# Recognizing strand and loop on a Vigna phytocyanin domain

An exposed strand offers backbone groups that want hydrogen bonds, nonpolar side chains that want cover, and little pocket to hold a partner. A neighboring loop with arginine beside aspartate adds opposite charges at close range. This site on a phytocyanin domain-containing protein from Vigna asked an 82-residue minibinder to accommodate all of these at once.

Target sequence: MLVLCSDMAHATNYVVGGRDGWSTNASSWSGKVFKTGDKLLFVYDATKHNVVVVDQGGYNSCSAPAGSKTYQTGHDYIQLLKGLSYFISSFPGDCQAGTKFSCTAL

Starting binder: QQNHPGESPAAKLARLQRELEMTKTNRKLVIGILAAGENTDTVFLDDDDNQLNPAEAIAYMDRVIVELRAEIAEAKRELAAQ

Structure prediction before any mutation:
């Protein structure tokens, strides 16, 4: 039995940011490849960060248009859709300092 | 783990201290994941993209902390020798 047979019954949650977590070093963790349906787990101090789902333009400019999906719990599970995904913290200066992450789900 | 060419001893020390604090903070948060029991399917990736469960991740971060403390001690000796 291969991983594909268990995907629907067995959600895999990948903690973002490696040893540094969701932090100003998160941008260096970018570019990882996952599978559609995998979840990212963002764990962080919610008084210092949030998680905003943005497009490539928002990622590059560290801006979140009105209505962007925003998480602030400090423990956020976000399921990946096929293709490229982009995440920033919208706290002042935080994305610019490196609290941003991008990835691909195949 | 990356090289930082041209970095002064003072800048090296400051960087290592920031990395130590980030790792310690994240380790504490991962301990919280383990304690909450939310983690049967939770995967952590180390610097080489090896998959670790949260308990293995904590052990990995403990090793990183030991390494960073040793590097900080060396950086302090280098700075003191200026």
């Amino acid at each position: 039995m291969l991983v594909l047979c268990s995907d629907m019954a067995h959600a895999t949650n990948y903690v973002v940011g490696g040893r540094d977590g969701w932090s100003t070093n998160a941008s260096s963790w970018s570019g990882k490849v996952f599978k559609t349906g995998d979840k990212l787990l963002f764990v962080y101090d919610a008084t210092k960060h949030n998680v905003v789902v943005v497009d490539q333009g928002g990622y590059n400019s560290c801006s979140a248009p009105a209505g962007s999906k925003t998480y602030q719990t400090g423990h956020d599970y976000i399921q990946l859709l096929k293709g490229l995904s982009y995440f920033i913290s919208s706290f002042p200066g935080d994305c610019q300092a490196g609290t941003k992450f991008s990835c691909t789900a195949l | 783990q990356q090289n930082h060419p041209g970095e002064s001893p003072a800048a090296k020390l400051a960087r290592l201290q920031r990395e130590l604090e980030m790792t310690k903070t994240n380790r504490k948060l991962v301990i919280g994941i383990l304690a909450a029991g939310e983690n049967t399917d939770t995967v952590f990736l180390d610097d080489d993209d090896n998959q670790l469960n949260p308990a293995e991740a904590i052990a990995y971060m403990d090793r990183v902390i030991v390494e960073l403390r040793a590097e900080i001690a060396e950086a302090k000796r280098e700075l003191a020798a200026q």

Every structure and outcome here reflects a computed view of the interface, and none was measured in a laboratory. Mutations always refer to the binder. Each set was made on the working design, the best so far, and compared with it.

## 1. T23W/E38T/V43Y

In the starting binder, T23 grazed target R19 and D20, and E38 hydrogen-bonded to target Y77. Binder V43 packed against target T12 and Y14 while pairing its backbone with N13 and V15.

Together the mutations were predicted to weaken binding greatly. No reliable pose emerged. Tyrosine may have crowded the paired strands, but the other changes could equally have been responsible.

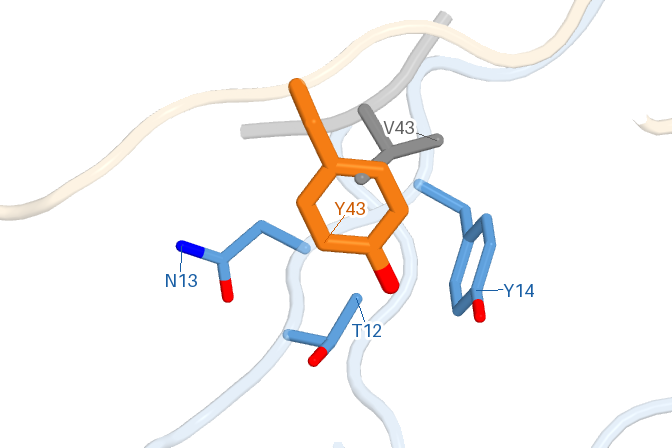
V43Y is shown near target T12, N13 and Y14, with the variant laid onto the earlier pose (old side chain gray, new one orange, target residues blue). The close-ups each come from a single predicted structure, whose polar contacts are dashed; a bond that most other predictions lack is treated as absent in the text.

## 2. N26V/D41N

Binder N26 hydrogen-bonded to the backbone of target G18 and R19, and D41 paired its backbone with target N13.

Predicted binding was essentially unchanged. N41 kept the backbone bond, V26 packed against target R19 and V43, and binder T23 gained a hydrogen bond to R19. These contacts may have offset the loss of the N26 bonds and of the bond from binder E38 to target Y77.

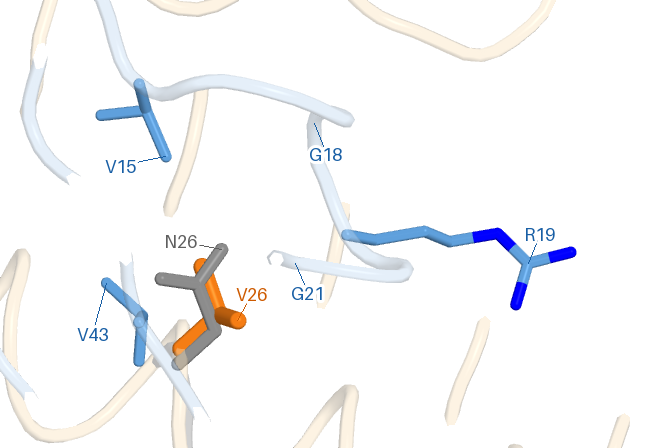
N26V is shown with target V15, G18, R19, G21 and V43, the old binder laid onto the new pose.

## 3. F44L/Q51S

Binder F44 lay against target V15, G18 and R19, whereas Q51 only brushed target Y14.

The predicted effect was strongly negative, and the binder could not be placed with confidence. F44 was the likelier source, given its fuller contact: leucine is nonpolar but lacks a flat ring to lay over the loop.

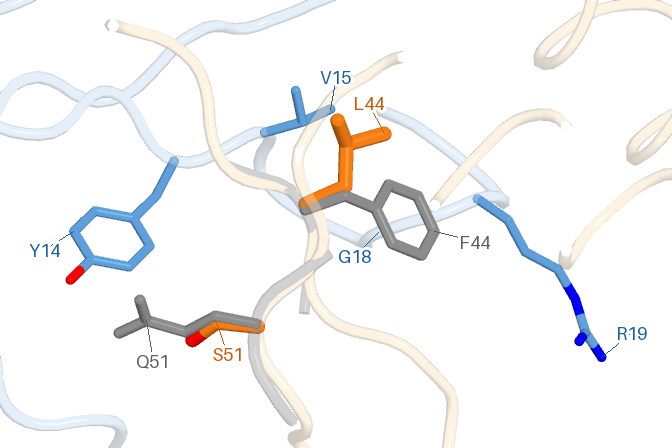
F44L and Q51S are shown with target Y14, V15, G18 and R19.

## 4. L29T/E38K/F44Y

Binder L29 packed against target V43 and Y44, E38 bonded to target Y77, and F44 covered target V15, G18 and R19.

This design was predicted to weaken binding sharply, again with no dependable pose. It shrank a hydrophobic contact residue, reversed a charge and added a hydroxyl to a packed ring, and these possible costs could not be separated.

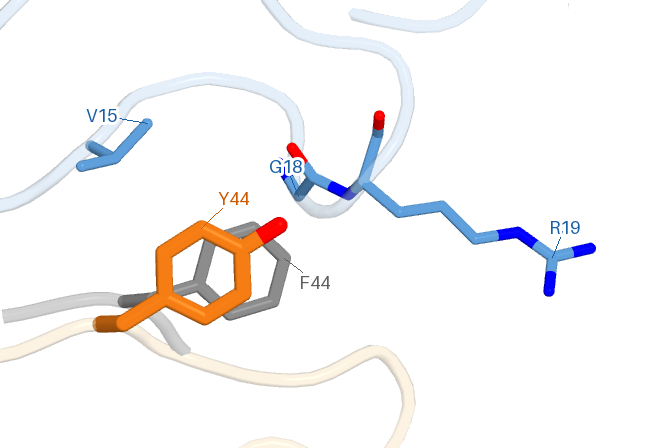
F44Y is shown beside target V15, G18 and R19.

## 5. Q1D/T23N

Binder Q1 had no lasting contact with the target, and T23 sat at the fringe of target R19 and D20.

The predicted effect was neutral. D1 remained uninvolved, while N23 packed against R19 and hydrogen-bonded to D20. An exposed hydrogen bond often just replaces one to water, which may explain why nothing was gained.

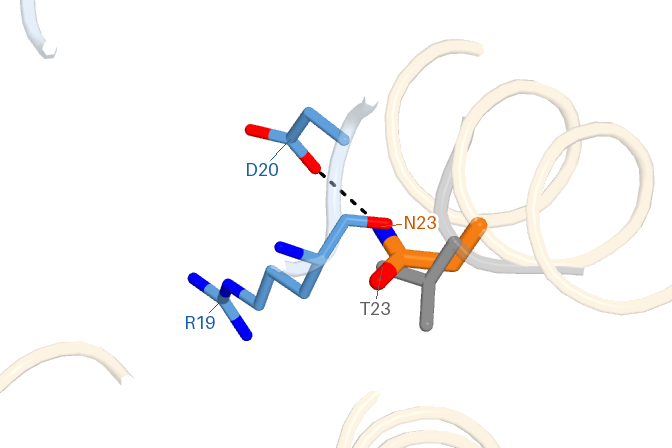
T23N is shown next to target R19 and D20.

## 6. E38I/F44S/L45M

Besides the bond from binder E38 to target Y77 and the packing of F44 on target V15, G18 and R19, this design altered L45, which nestled among target Y14, W29 and K32.

Predicted binding fell steeply, and no convincing pose was found. Serine removed most of the F44 side chain while flexible methionine replaced its neighbor, plausibly loosening the strand's hydrophobic hold.

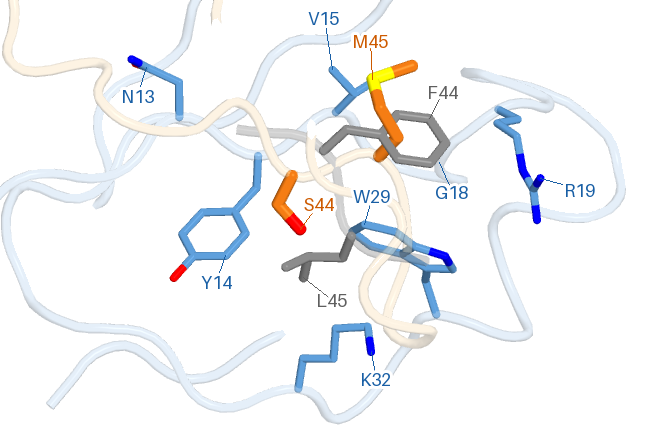
F44S and L45M are shown with target N13, Y14, V15, G18, R19, W29 and K32.

## 7. M22N/I33L

On the binder's first helix, M22 rested against target D20 and N25, and I33 against target L41 and V43.

The pair was predicted to strengthen binding and became the working design. N22 packed against target D20 and S23 and hydrogen-bonded to S23 and T24, while L33 stayed on target L41. An amide probably suited this polar loop better than methionine, although leucine's greater helix propensity may also have helped.

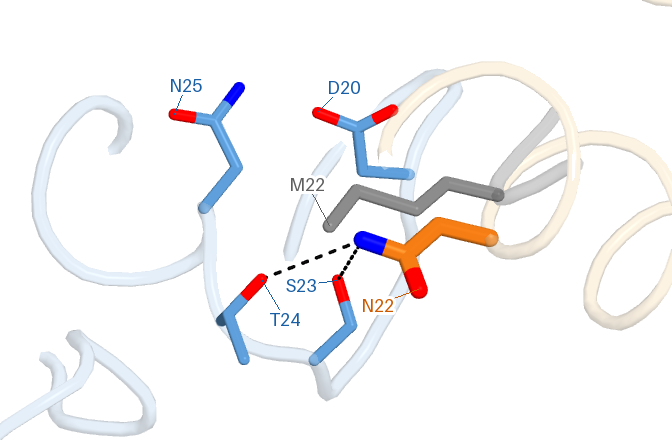
M22N is shown with target D20, S23, T24 and N25.

## 8. N39V/Y60W

Binder N39, in a loop, made no steady target contact. Y60, on the second helix, lay against target R19.

The predicted effect was positive, and both mutations were carried forward. V39 packed against target L41, and W60 spread over target G18 as well as R19. Binder L33 also reached target H75, though D41 lost its backbone bond to target N13. Added nonpolar coverage, at either position or both, was the likely benefit.

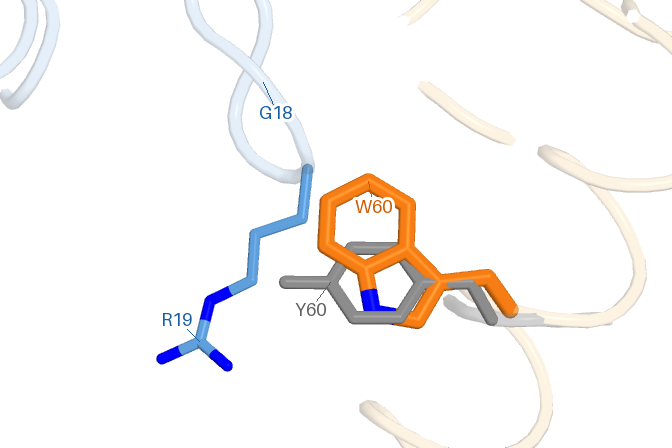
Y60W is shown beside target G18 and R19.

## 9. V43T/L79A

Binder V43 packed against target T12 and Y14 from within the paired strand. L79 had no regular contact with the target.

Predicted binding held level. T43 kept the backbone bonds to target N13 and V15 and the contact with Y14, though not with T12. Threonine shares valine's size and β-branching, which probably preserved the strand.

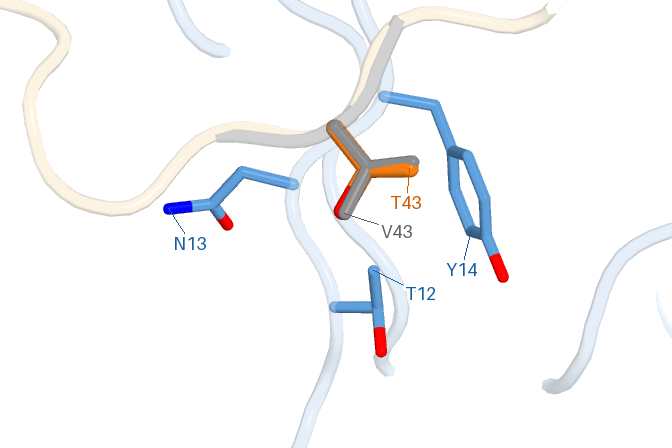
V43T is shown with target T12, N13 and Y14.

## 10. V39Y/V64D

Binder V39 touched target L41, and V64 packed against target R19.

These mutations were predicted to weaken binding severely. Yet Y39 still touched L41, and D64 formed a salt bridge with R19, so the contacts did not explain the loss. Removing water from a carboxylate may have cost more than the bridge returned, or tyrosine may have fitted the loop poorly.

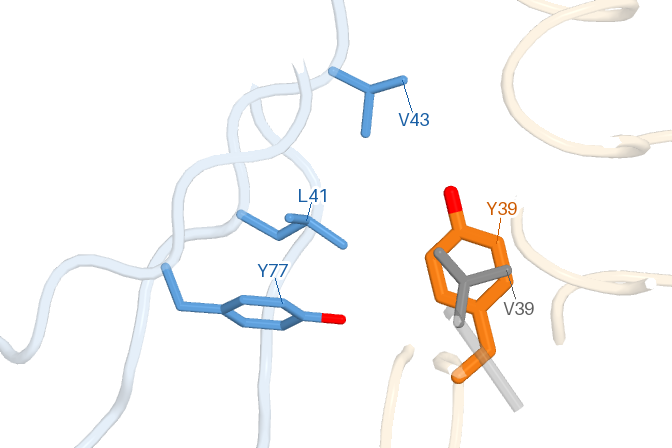
V39Y is shown near target L41, V43 and Y77.

## 11. V43T/A55R/A57G

Binder V43, against target T12 and Y14, was changed along with A55 and A57, second-helix residues with no steady target contact.

No appreciable change in binding was predicted. T43 again maintained the strand pairing, and neither R55 nor G57 engaged the target. The repeat suggested that a valine-like shape was enough at binder position 43.

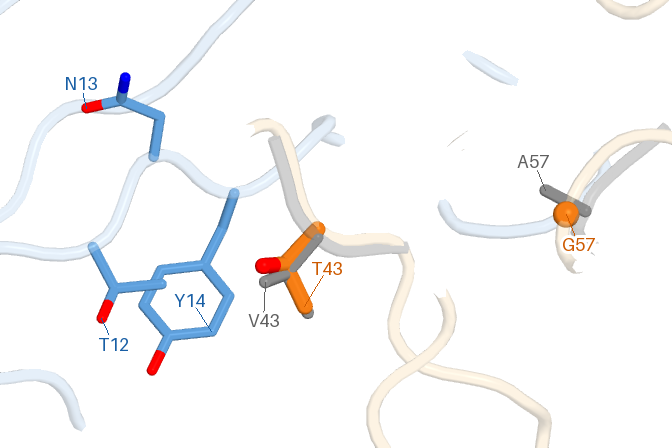
V43T, from the design also carrying A57G, is shown with target T12, N13 and Y14.

## 12. N22R/A57G

Binder N22 lay against target D20 and S23, while A57 stood clear of the target.

The predicted effect was negligible, and the working design kept N22. R22 formed a salt bridge with target D20, hydrogen-bonded to T24 and reached N25. The loop apparently accepted either polar partner, with no evident reward for charge.

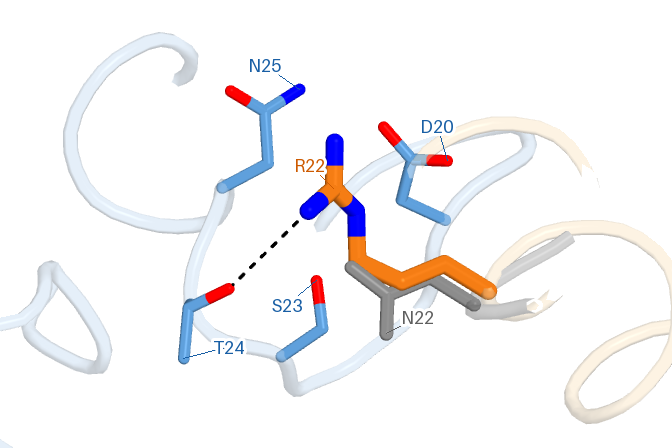
N22R is shown with target D20, S23, T24 and N25.

## 13. T42A/D49E/D62S

Binder T42 packed against target N13 and Y77, D49 formed a salt bridge with target K32, and D62 made no steady target contact.

This combination was predicted to strengthen binding and became the working design. A42 barely met the target, and E49 kept the bridge. Binder N22 and D41 gained hydrogen bonds to target D20 and N13, respectively, while binder E38 lost a backbone bond to target Y77. A smaller residue at 42 or a longer acid at 49 may have eased the fit, but no mutation was tested alone.

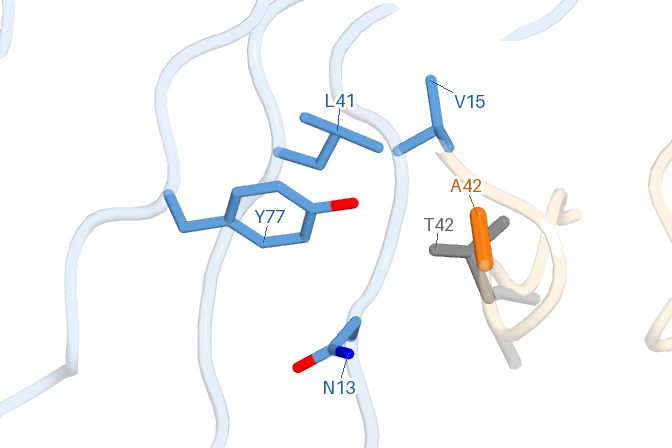
T42A is shown with target N13, V15, L41 and Y77.

## 14. N26S/L29K/V30L

Binder N26 bonded to the backbone of target G18 and R19, L29 packed against target V43 and Y44, and V30 skimmed target V43.

The predicted effect was heavily negative. S26 scarcely reached the loop, K29 exchanged target Y44 for G74, and L30 made no steady contact. Placing a charge against a nonpolar patch was a plausible cost. Serine also lacked the packing that valine had supplied at position 26 in design 2.

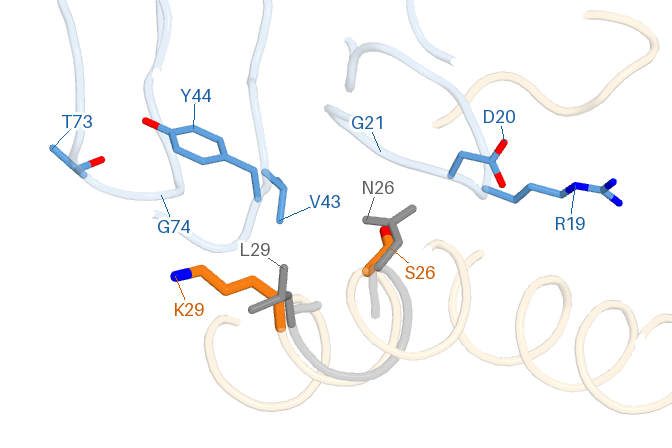
N26S and L29K are shown with target R19, D20, G21, V43, Y44, T73 and G74.

## 15. E19K/L45I/D47F

Binder E19 and D47 each formed a salt bridge with target R19, and L45 sat among target Y14, W29 and K32.

The design was predicted to weaken binding markedly. K19 brought a positive charge close to R19, F47 packed against target R19 and W29 without a bridge, and I45 lost contact with W29. Stripping the arginine of its acidic partners probably outweighed the new aromatic packing.

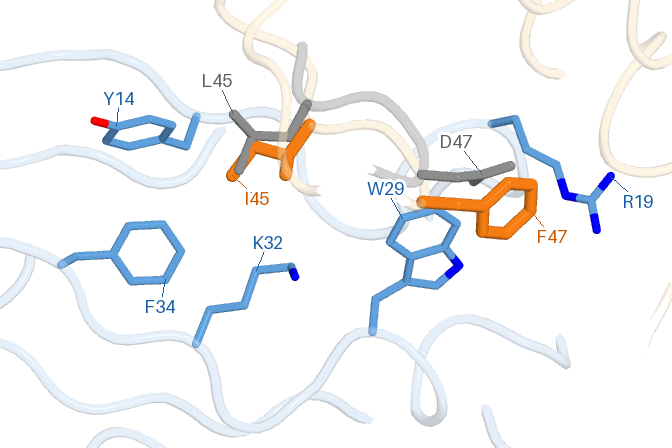
L45I and D47F are shown with target Y14, R19, W29, K32 and F34.

## 16. A42T/D47K

Binder A42 lightly touched target N13, V15 and L41, and D47 was paired with target R19.

A large loss of binding was predicted. The restored T42 packed against target N13 and V15 and hydrogen-bonded to Y77, but K47 had no steady contact, and binder V39 left target L41. Since earlier working designs had carried T42, the charge reversal was the likelier cause.

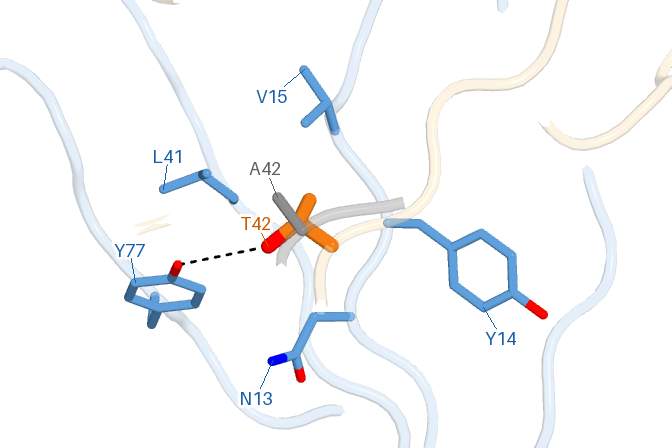
A42T is shown with target N13, Y14, V15, L41 and Y77.

## What the target favors

Design 13 was the best overall, carrying M22N/I33L/N39V/T42A/D49E/Y60W/D62S. Its interface was modelled with confidence, and it was predicted to bind far more strongly than the starting binder.

Final binder: QQNHPGESPAAKLARLQRELENTKTNRKLVIGLLAAGEVTDAVFLDDDENQLNPAEAIAWMSRVIVELRAEIAEAKRELAAQ

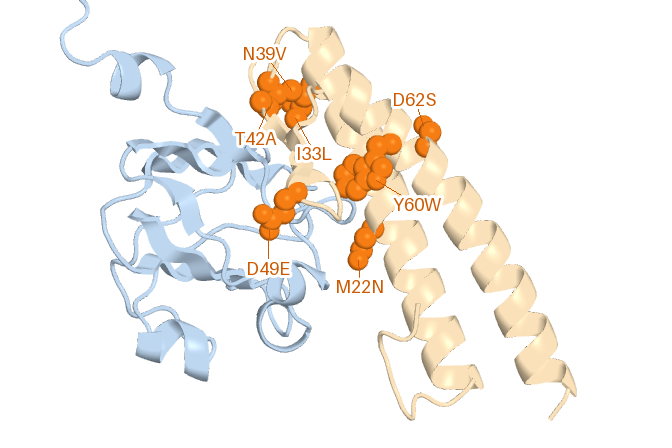
The final complex is shown with the target pale blue, the binder pale orange and side chains that differ from the start as orange spheres.

The predictions favored a binder strand paired with target N13 and V15, with a small β-branched residue at binder position 43, followed by F44 over target V15 and L45 against target Y14 and W29. Every design altering F44 or L45 fared much worse, though always alongside other mutations. Nonpolar binder residues at 29, 33 and 39 covered the patch around target L41, V43 and Y44.

Target R19 was best served by acids at binder positions 19 and 47, with W60, M61 and V64 packed against it. The favored design also set an acid at 49 opposite target K32, a polar residue at 22 against target D20 and S23, and N26 against the loop backbone.

The predictions argued against positive charge near target R19, polar or charged replacements for binder L29 and V64, and probably bulk at binder position 43. Replacing binder E38 also accompanied large predicted losses, although its bond to target Y77 appeared dispensable. An added hydrogen bond or salt bridge did not in itself ensure stronger predicted binding.